Nanobody variants against the TRAM domain of a tRNA-modifying enzyme

An arginine on a short helix, flanked by hydrophobic side chains, is the most distinctive residue of this site. The target is the TRAM domain of tRNA-2-methylthio-N(6)-dimethylallyladenosine synthase from Cupriavidus taiwanensis.

Target sequence: QGMVGTVQRILVEGPARKDPTELHGRTENNRVVNFALPGVPQAGRDRLVGQLVDVSITQAFPHSLRGEIVV

Starting nanobody: QWQLVESGGGLVQAGGSLRLSCTASGFTVSSYNNAWYRQTAGNEREWVAFIFAIDLLIYAKSVKGRFTISRDNAKNTVYLQMNSLKPEDTAVYYCATEEPNEELDTSIQYWGQGTPVTVSS

In silico complex, binder last:
Amino acid sequence: QGMVGTVQRILVEGPARKDPTELHGRTENNRVVNFALPGVPQAGRDRLVGQLVDVSITQAFPHSLRGEIVV
Amino acid sequence: QWQLVESGGGLVQAGGSLRLSCTASGFTVSSYNNAWYRQTAGNEREWVAFIFAIDLLIYAKSVKGRFTISRDNAKNTVYLQMNSLKPEDTAVYYCATEEPNEELDTSIQYWGQGTPVTVSS
């Protein structure tokens, strides 16, 4: 809730649980963030694991956040 | 037909800098994902830097902070700026472009011929 509309730097951990074409990672305060990478196939998504990326938070759920990648 | 041509390699002293160029023909570099790889004798090619079509940049741990990947869309060219070079950066550097197939969640890679870089101590 308080995080919606903010940009968060997240550490990418792997595919999102509900959609393996998306990724998830964690904010500095250990919140799970799911986000999509349009036009990026599996090999490109795999390369992001372990990288820090910026994500604009668009939705908050009880146990996770959703966002859009910021470049 | 898609072609990539690397240039800018050469001999440089440790601590020095080089800029590699990869000029594309047959496609627009900004529409696809582009990468630099390198290869030393007897080893497999290793990924160095990647620039996504959406302009997200990522780097191998061994080069982060020293190398920068970029694009000049007007020249249809991808660059690798290599600073603070070390002898272990000695390799043949290859430019690659990924053409995605979203239906199969796969990609086809296109490669240049390579440009050799030697870093002397």
């Amino acid at each position: 809730q308080g995080m919606v509309g903010t940009v968060q730097r997240i550490l990418v951990e792997g595919p999102a649980r509900k959609d393996p074409t998306e990724l998830h990672g964690r904010t500095e305060n250990n919140r799970v963030v799911n986000f999509a990478l349009p036009g990026v196939p599996q090999a490109g998504r795999d390369r992001l694991v372990g990288q820090l990326v910026d994500v604009s938070i668009t939705q908050a759920f009880p146990h996770s956040l959703r966002g859009e990648i910021v470049v | 037909q898609w072609q990539l041509v690397e240039s800018g390699g050469g001999l440089v002293q440790a601590g020095g800098s080089l800029r590699l160029s990869c000029t594309a023909s047959g496609f627009t570099v900004s529409s696809y994902n582009n990468a630099w790889y390198r290869q030393t004798a007897g080893n497999e090619r290793e990924w160095v830097a990647f620039i996504f079509a959406i302009d997200l940049l990522i780097y191998a741990k061994s080069v982060k902070g020293r190398f920068t990947i970029s694009r000049d869309n007007a020249k249809n060219t991808v660059y690798l700026q290599m600073n603070s070079l070390k002898p272990e950066d000695t390799a043949v550097y290859y430019c690659a472009t990924e053409e995605p197939n979203e239906e199969l969640d796969t990609s086809i890679q296109y490669w240049g011929q390579g440009t050799p870089v030697t870093v002397s101590s």

Every structure and binding verdict here comes from computation, not experiment. Numbering is sequential along each chain, with no antibody scheme, and residues belong to the nanobody unless marked as the target's. The arginine, target R47, initially meets framework Y37 and W47 as well as CDR2 and CDR3.

1. E98→Q removes the charge from a CDR3 residue that forms a salt bridge with target R47. The variant is far inferior to the start by the score, with no reliable pose. An amide of similar size probably cannot replace the charge pairing.

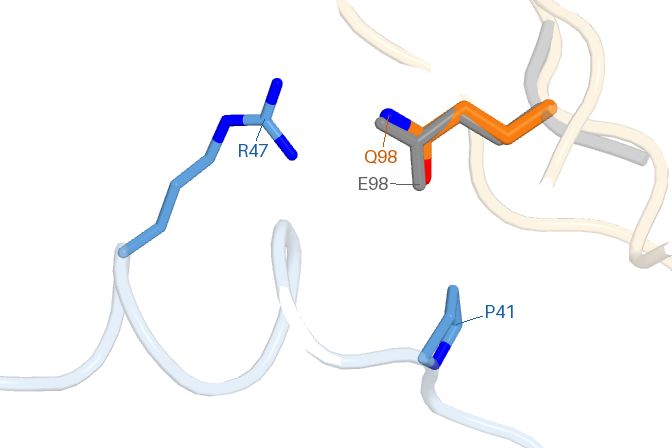
E98→Q by target P41 and R47, with the old side chain gray, the new one orange and target residues blue. Dashes in these pictures mark polar contacts in a single prediction; the discussion ignores those that don't recur across predictions.

2. E102→L changes a CDR3 residue that grazes target G39. By the score it is superior, and it becomes the running best. Leucine packs against that glycine, whose exposed backbone may suit a nonpolar neighbor better than an acid.

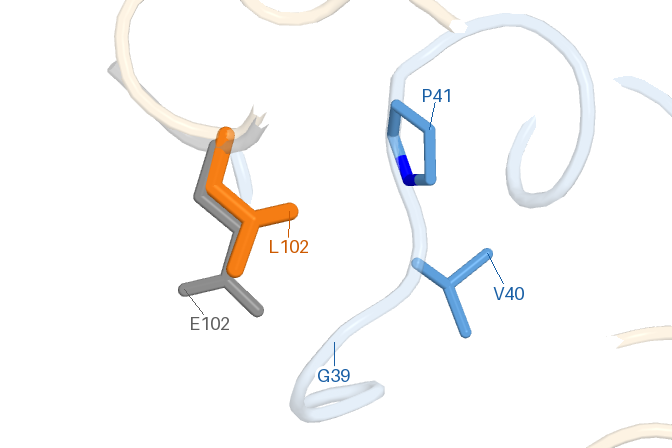
E102→L beside target G39, V40 and P41.

3. N33→I + Y59→F alters a CDR1 residue skimming target G39 and V40, and a CDR2 residue whose backbone hydrogen-bonds to target Q51. The score is essentially unchanged, and neither swap is kept. I33 only brushes target V40 and G44, while the backbone bond survives, needing no tyrosine hydroxyl.

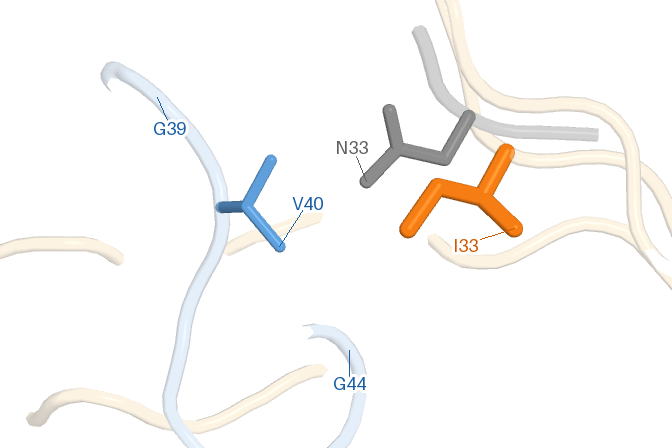
N33→I near target G39, V40 and G44.

4. P100→D + D105→N + S107→A changes CDR3. P100 rests on target P41 and S107 grazes it, while D105 salt-bridges target R45, packs against target Q42 and hydrogen-bonds to its backbone. The result is far inferior to the running best, without a dependable pose. Losing D105's charge is a plausible cause, though not isolated.

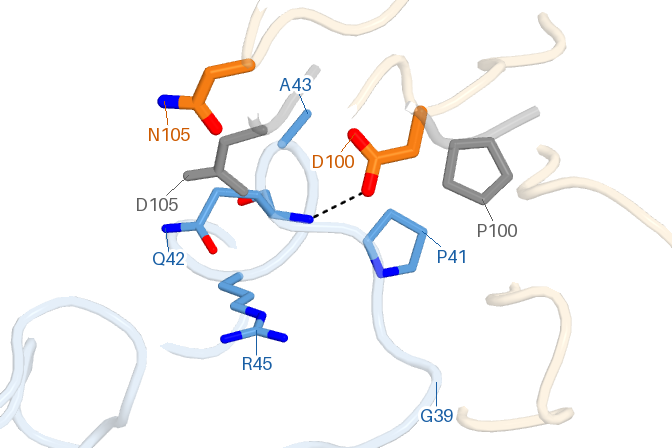
D105→N and P100→D near target P41, Q42 and R45.

5. D105→L alone replaces the acid that engages target Q42 and R45. This scores as far inferior, and no convincing complex emerges. Leucine can supply neither the salt bridge nor the hydrogen bond, which likely explains the drop.

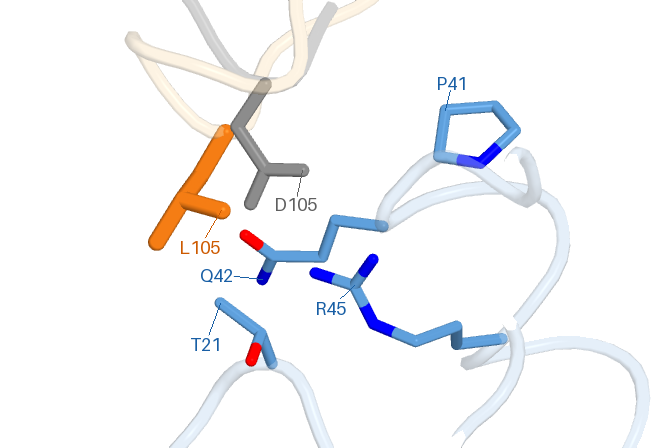
D105→L with target P41, Q42 and R45.

6. F52→Y + P100→Q changes the CDR2 ring lying on target V40, G44 and L48, and the proline on target P41. The variant is about level with the running best, which stays. Both keep their packing, and Y52 hydrogen-bonds to the backbone of target G44. Y37 loses its bond to target R47, perhaps offsetting that gain.

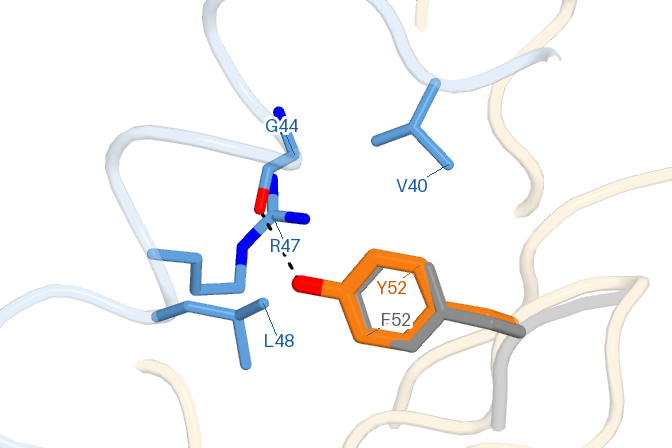
F52→Y among target V40, G44, R47 and L48.

7. D55→W + E98→Y puts aromatics in place of a CDR2 acid grazing target V71 and the acid paired with target R47. By the score it is far inferior, and its placement is uncertain. Given variant 1, the lost salt bridge could be enough, though tryptophan may contribute.

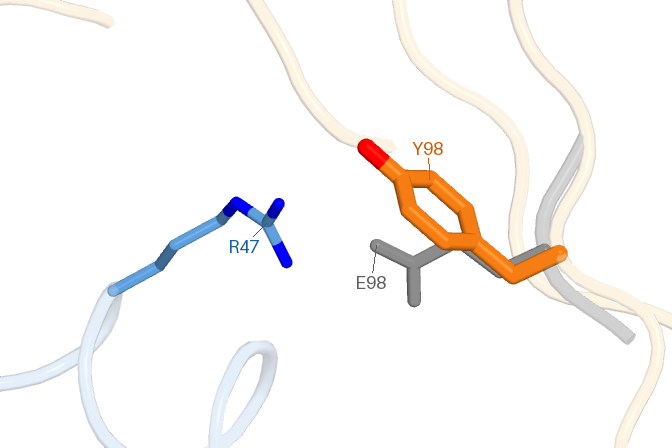
E98→Y overlaid on the earlier pose, beside target R47.

8. T106→E adds a charge at a CDR3 position in faint contact with target P41. The score hardly moves, and the swap is not retained. Glutamate stays just as peripheral, apparently finding no partner.

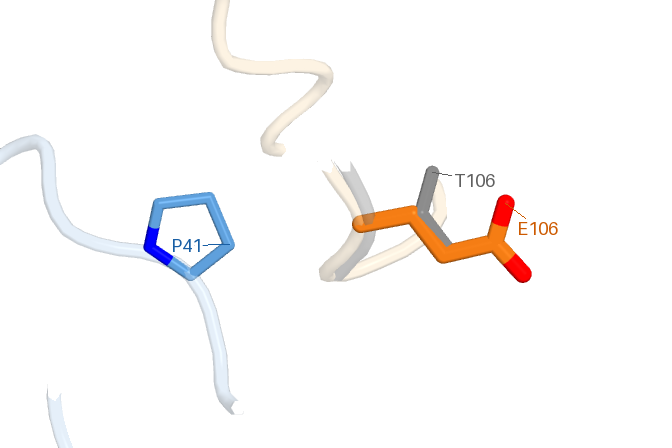
T106→E next to target P41.

9. E98→K reverses the charge facing target R47. It proves far inferior, with no trustworthy pose. Lysine probably repels the arginine, and all three replacements tried here share the loss of the acid.

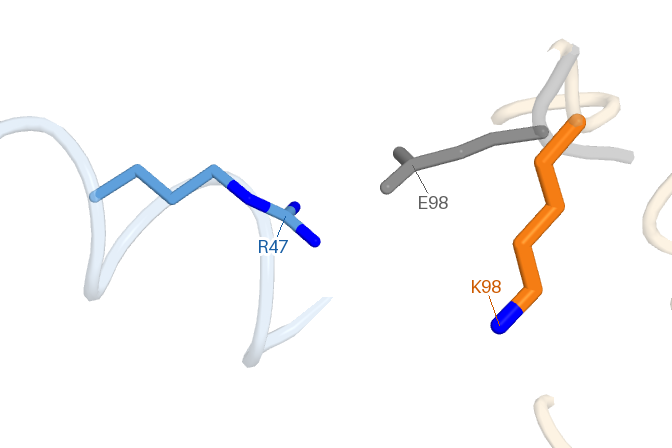
E98→K overlaid on the earlier pose, facing target R47.

10. N33→L + I54→L + S107→E spans all three CDRs. I54 packs against target V71, N33 skims target G39 and V40, and S107 brushes target P41. The combination is far inferior by the score. No pose is predicted with confidence, and the modest old contacts do not identify a culprit.

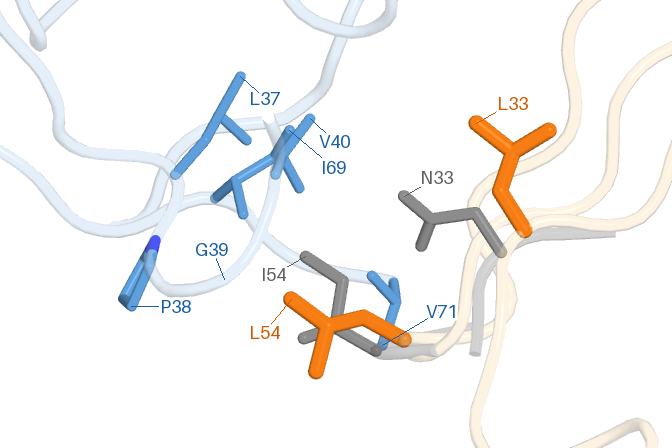
I54→L and N33→L near target G39, V40 and V71.

11. I58→V + D105→L shortens a CDR2 side chain lying against target R47, L48 and Q51, and removes the acid at target Q42 and R45. This variant is far inferior and lacks a reliable pose. D105→L does as much alone, so little can be said about valine.

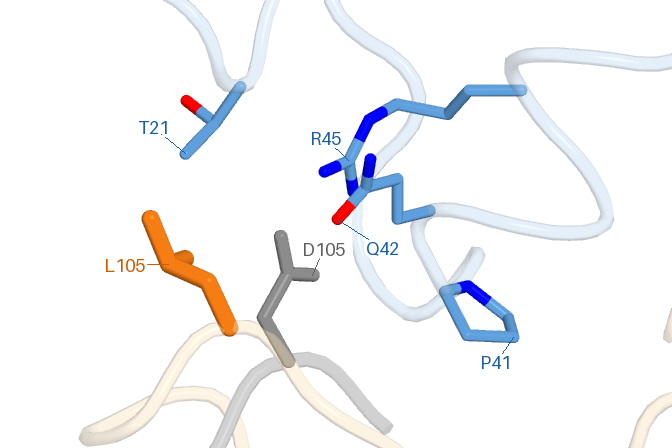
D105→L near target P41, Q42 and R45.

12. F50→L + Y59→D + D105→G changes the CDR2 ring against target R47, the residue backbone-bonded to target Q51, and the partner of target Q42 and R45. The score rates it far inferior, with no credible placement. Losing D105 is again a likely contributor, but the effects cannot be separated.

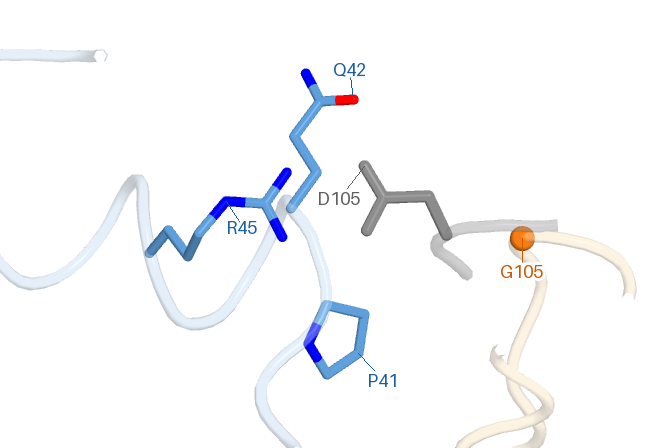
D105→G overlaid on the earlier pose, with target P41, Q42 and R45.

13. F50→E + F52→Y replaces the ring on target R47 and the ring on target V40, G44 and L48. Far superior by the score, the pair joins L102 in the running best. E50 salt-bridges target R47, while Y52 packs only on target V40. N33 gains a hydrogen bond to the backbone of target G39, and K64 gains one to target Q51. Y37, L56 and I58 lose contacts with target R47, L48 and Q51, respectively. The new salt bridge is the likelier cause, since variant 6 carries Y52 without benefit, but E50 is never tested alone.

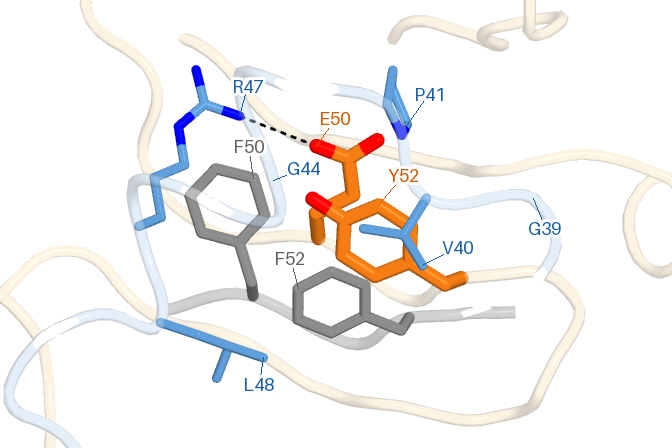
F50→E and F52→Y with target V40, G44, R47 and L48.

14. Y52→W + Y59→D + D105→E enlarges the ring on target V40, replaces a tyrosine now grazing target Q51, and lengthens the acid at target Q42 and R45. Against the new running best it is far inferior. The pose shifts, with W52 covering target L37, V40, G44 and L48 and D59's backbone bonding to target Q51. E105 keeps the salt bridge but leaves target Q42, and the N33 and K64 bonds disappear. Added packing seemingly cannot make up for the disturbed polar contacts.

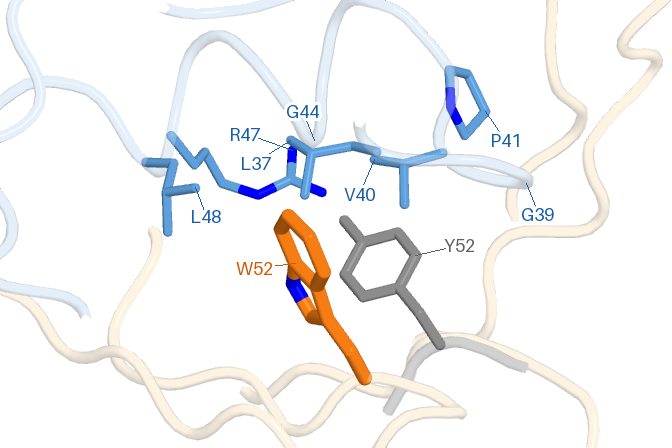
Y52→W among target L37, V40, G44 and L48.

15. P100→K + D105→Q + S107→Y alters the proline now on target G39, the acid at target Q42 and R45, and the serine brushing target P41. The outcome is inferior by the score. K100 and Q105 make no lasting contact. Y107 bonds to the backbone of target G39 and joins Y52 on target P41, possibly cushioning the loss.

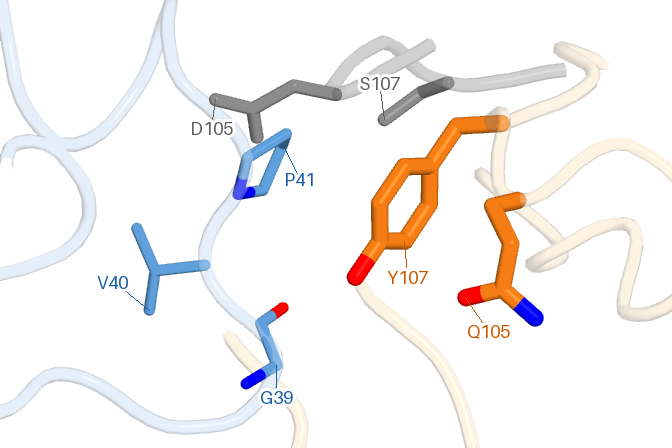
D105→Q and S107→Y near target G39, V40 and P41, with the old binder overlaid on the new pose.

16. Y52→T removes the ring resting on target V40. It comes out far inferior. Threonine has no stable target contact and N33 loses its hydrogen bond, although L56, I58 and E98 pick up contacts. The position probably needs a ring's reach.

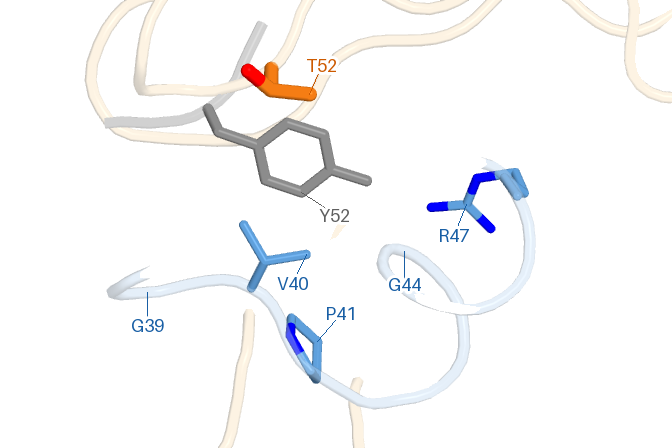
Y52→T near target G39, V40 and G44.

17. D55→L makes a residue at the edge of target V71 hydrophobic. The score puts it as inferior to the running best. Leucine does pack against that valine, so the contacts leave the decline unexplained.

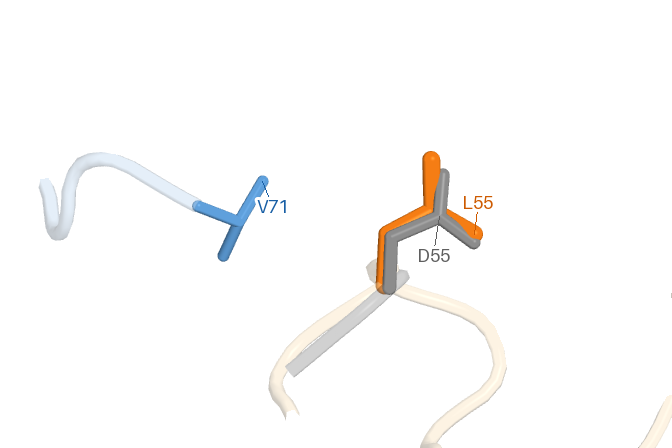
D55→L beside target V71.

18. Y52→F + D55→G + L102→P changes the ring on target V40, the acid grazing target V71, and a leucine now without steady contact. This variant is superior by the score, and all three swaps are kept. F52 packs against target V40 and L48, while G55 stays marginal and P102 holds no contact. I54 settles on target V71, L56 moves from there to target L48 and V53, and the N33 and K64 bonds are lost. Better hydrophobic seating of CDR2 may be responsible, but no single swap can be credited.

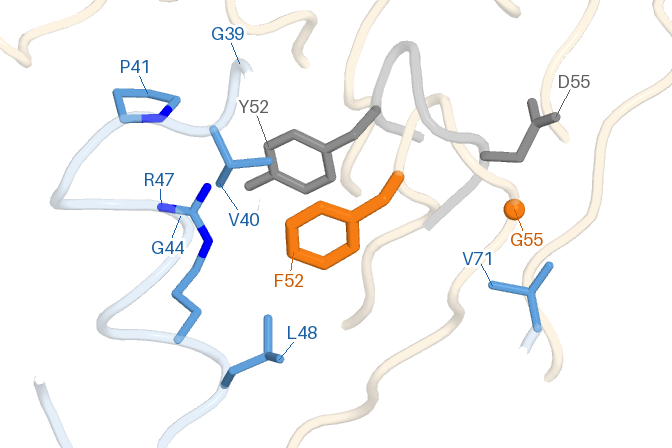
Y52→F and D55→G with target V40, L48 and V71.

Variant 18 is the overall best, far superior to the start by the score and with a confidently predicted interface. Its net changes are F50→E + D55→G + E102→P.

Final sequence: QWQLVESGGGLVQAGGSLRLSCTASGFTVSSYNNAWYRQTAGNEREWVAEIFAIGLLIYAKSVKGRFTISRDNAKNTVYLQMNSLKPEDTAVYYCATEEPNPELDTSIQYWGQGTPVTVSS

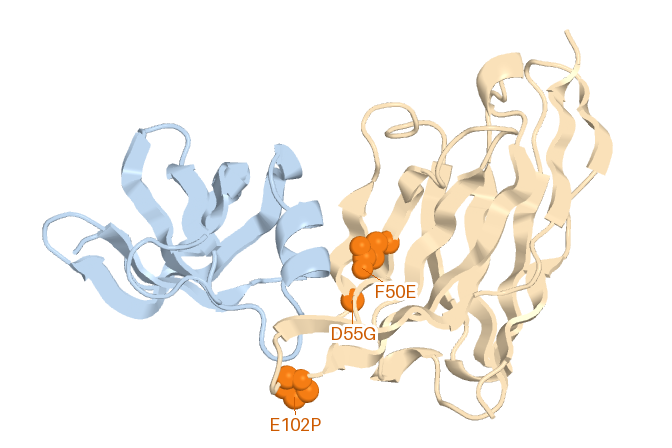
The final complex, with the target pale blue, the binder pale orange and side chains that differ from the start as orange spheres.

The predictions favor acids facing both target arginines. E50 and E98 pair with target R47, which W47 and I58 also pack against. Aspartate at 105 reaches both target R45 and the backbone of target Q42.

They also favor nonpolar cover nearby: phenylalanine or tyrosine at 52 over target V40, and aliphatic I54, L56 and I58 across target V71, V53 and L48. P100 and S107 rest on target P41, and the backbone at 59 bonds to target Q51.

For predicted binding, avoid neutralizing or reversing the charge at 98, replacing D105, or shrinking 52 to threonine. Extra packing is no guarantee either, as leucine at 55 and the variant with tryptophan at 52 both add contact yet score as inferior.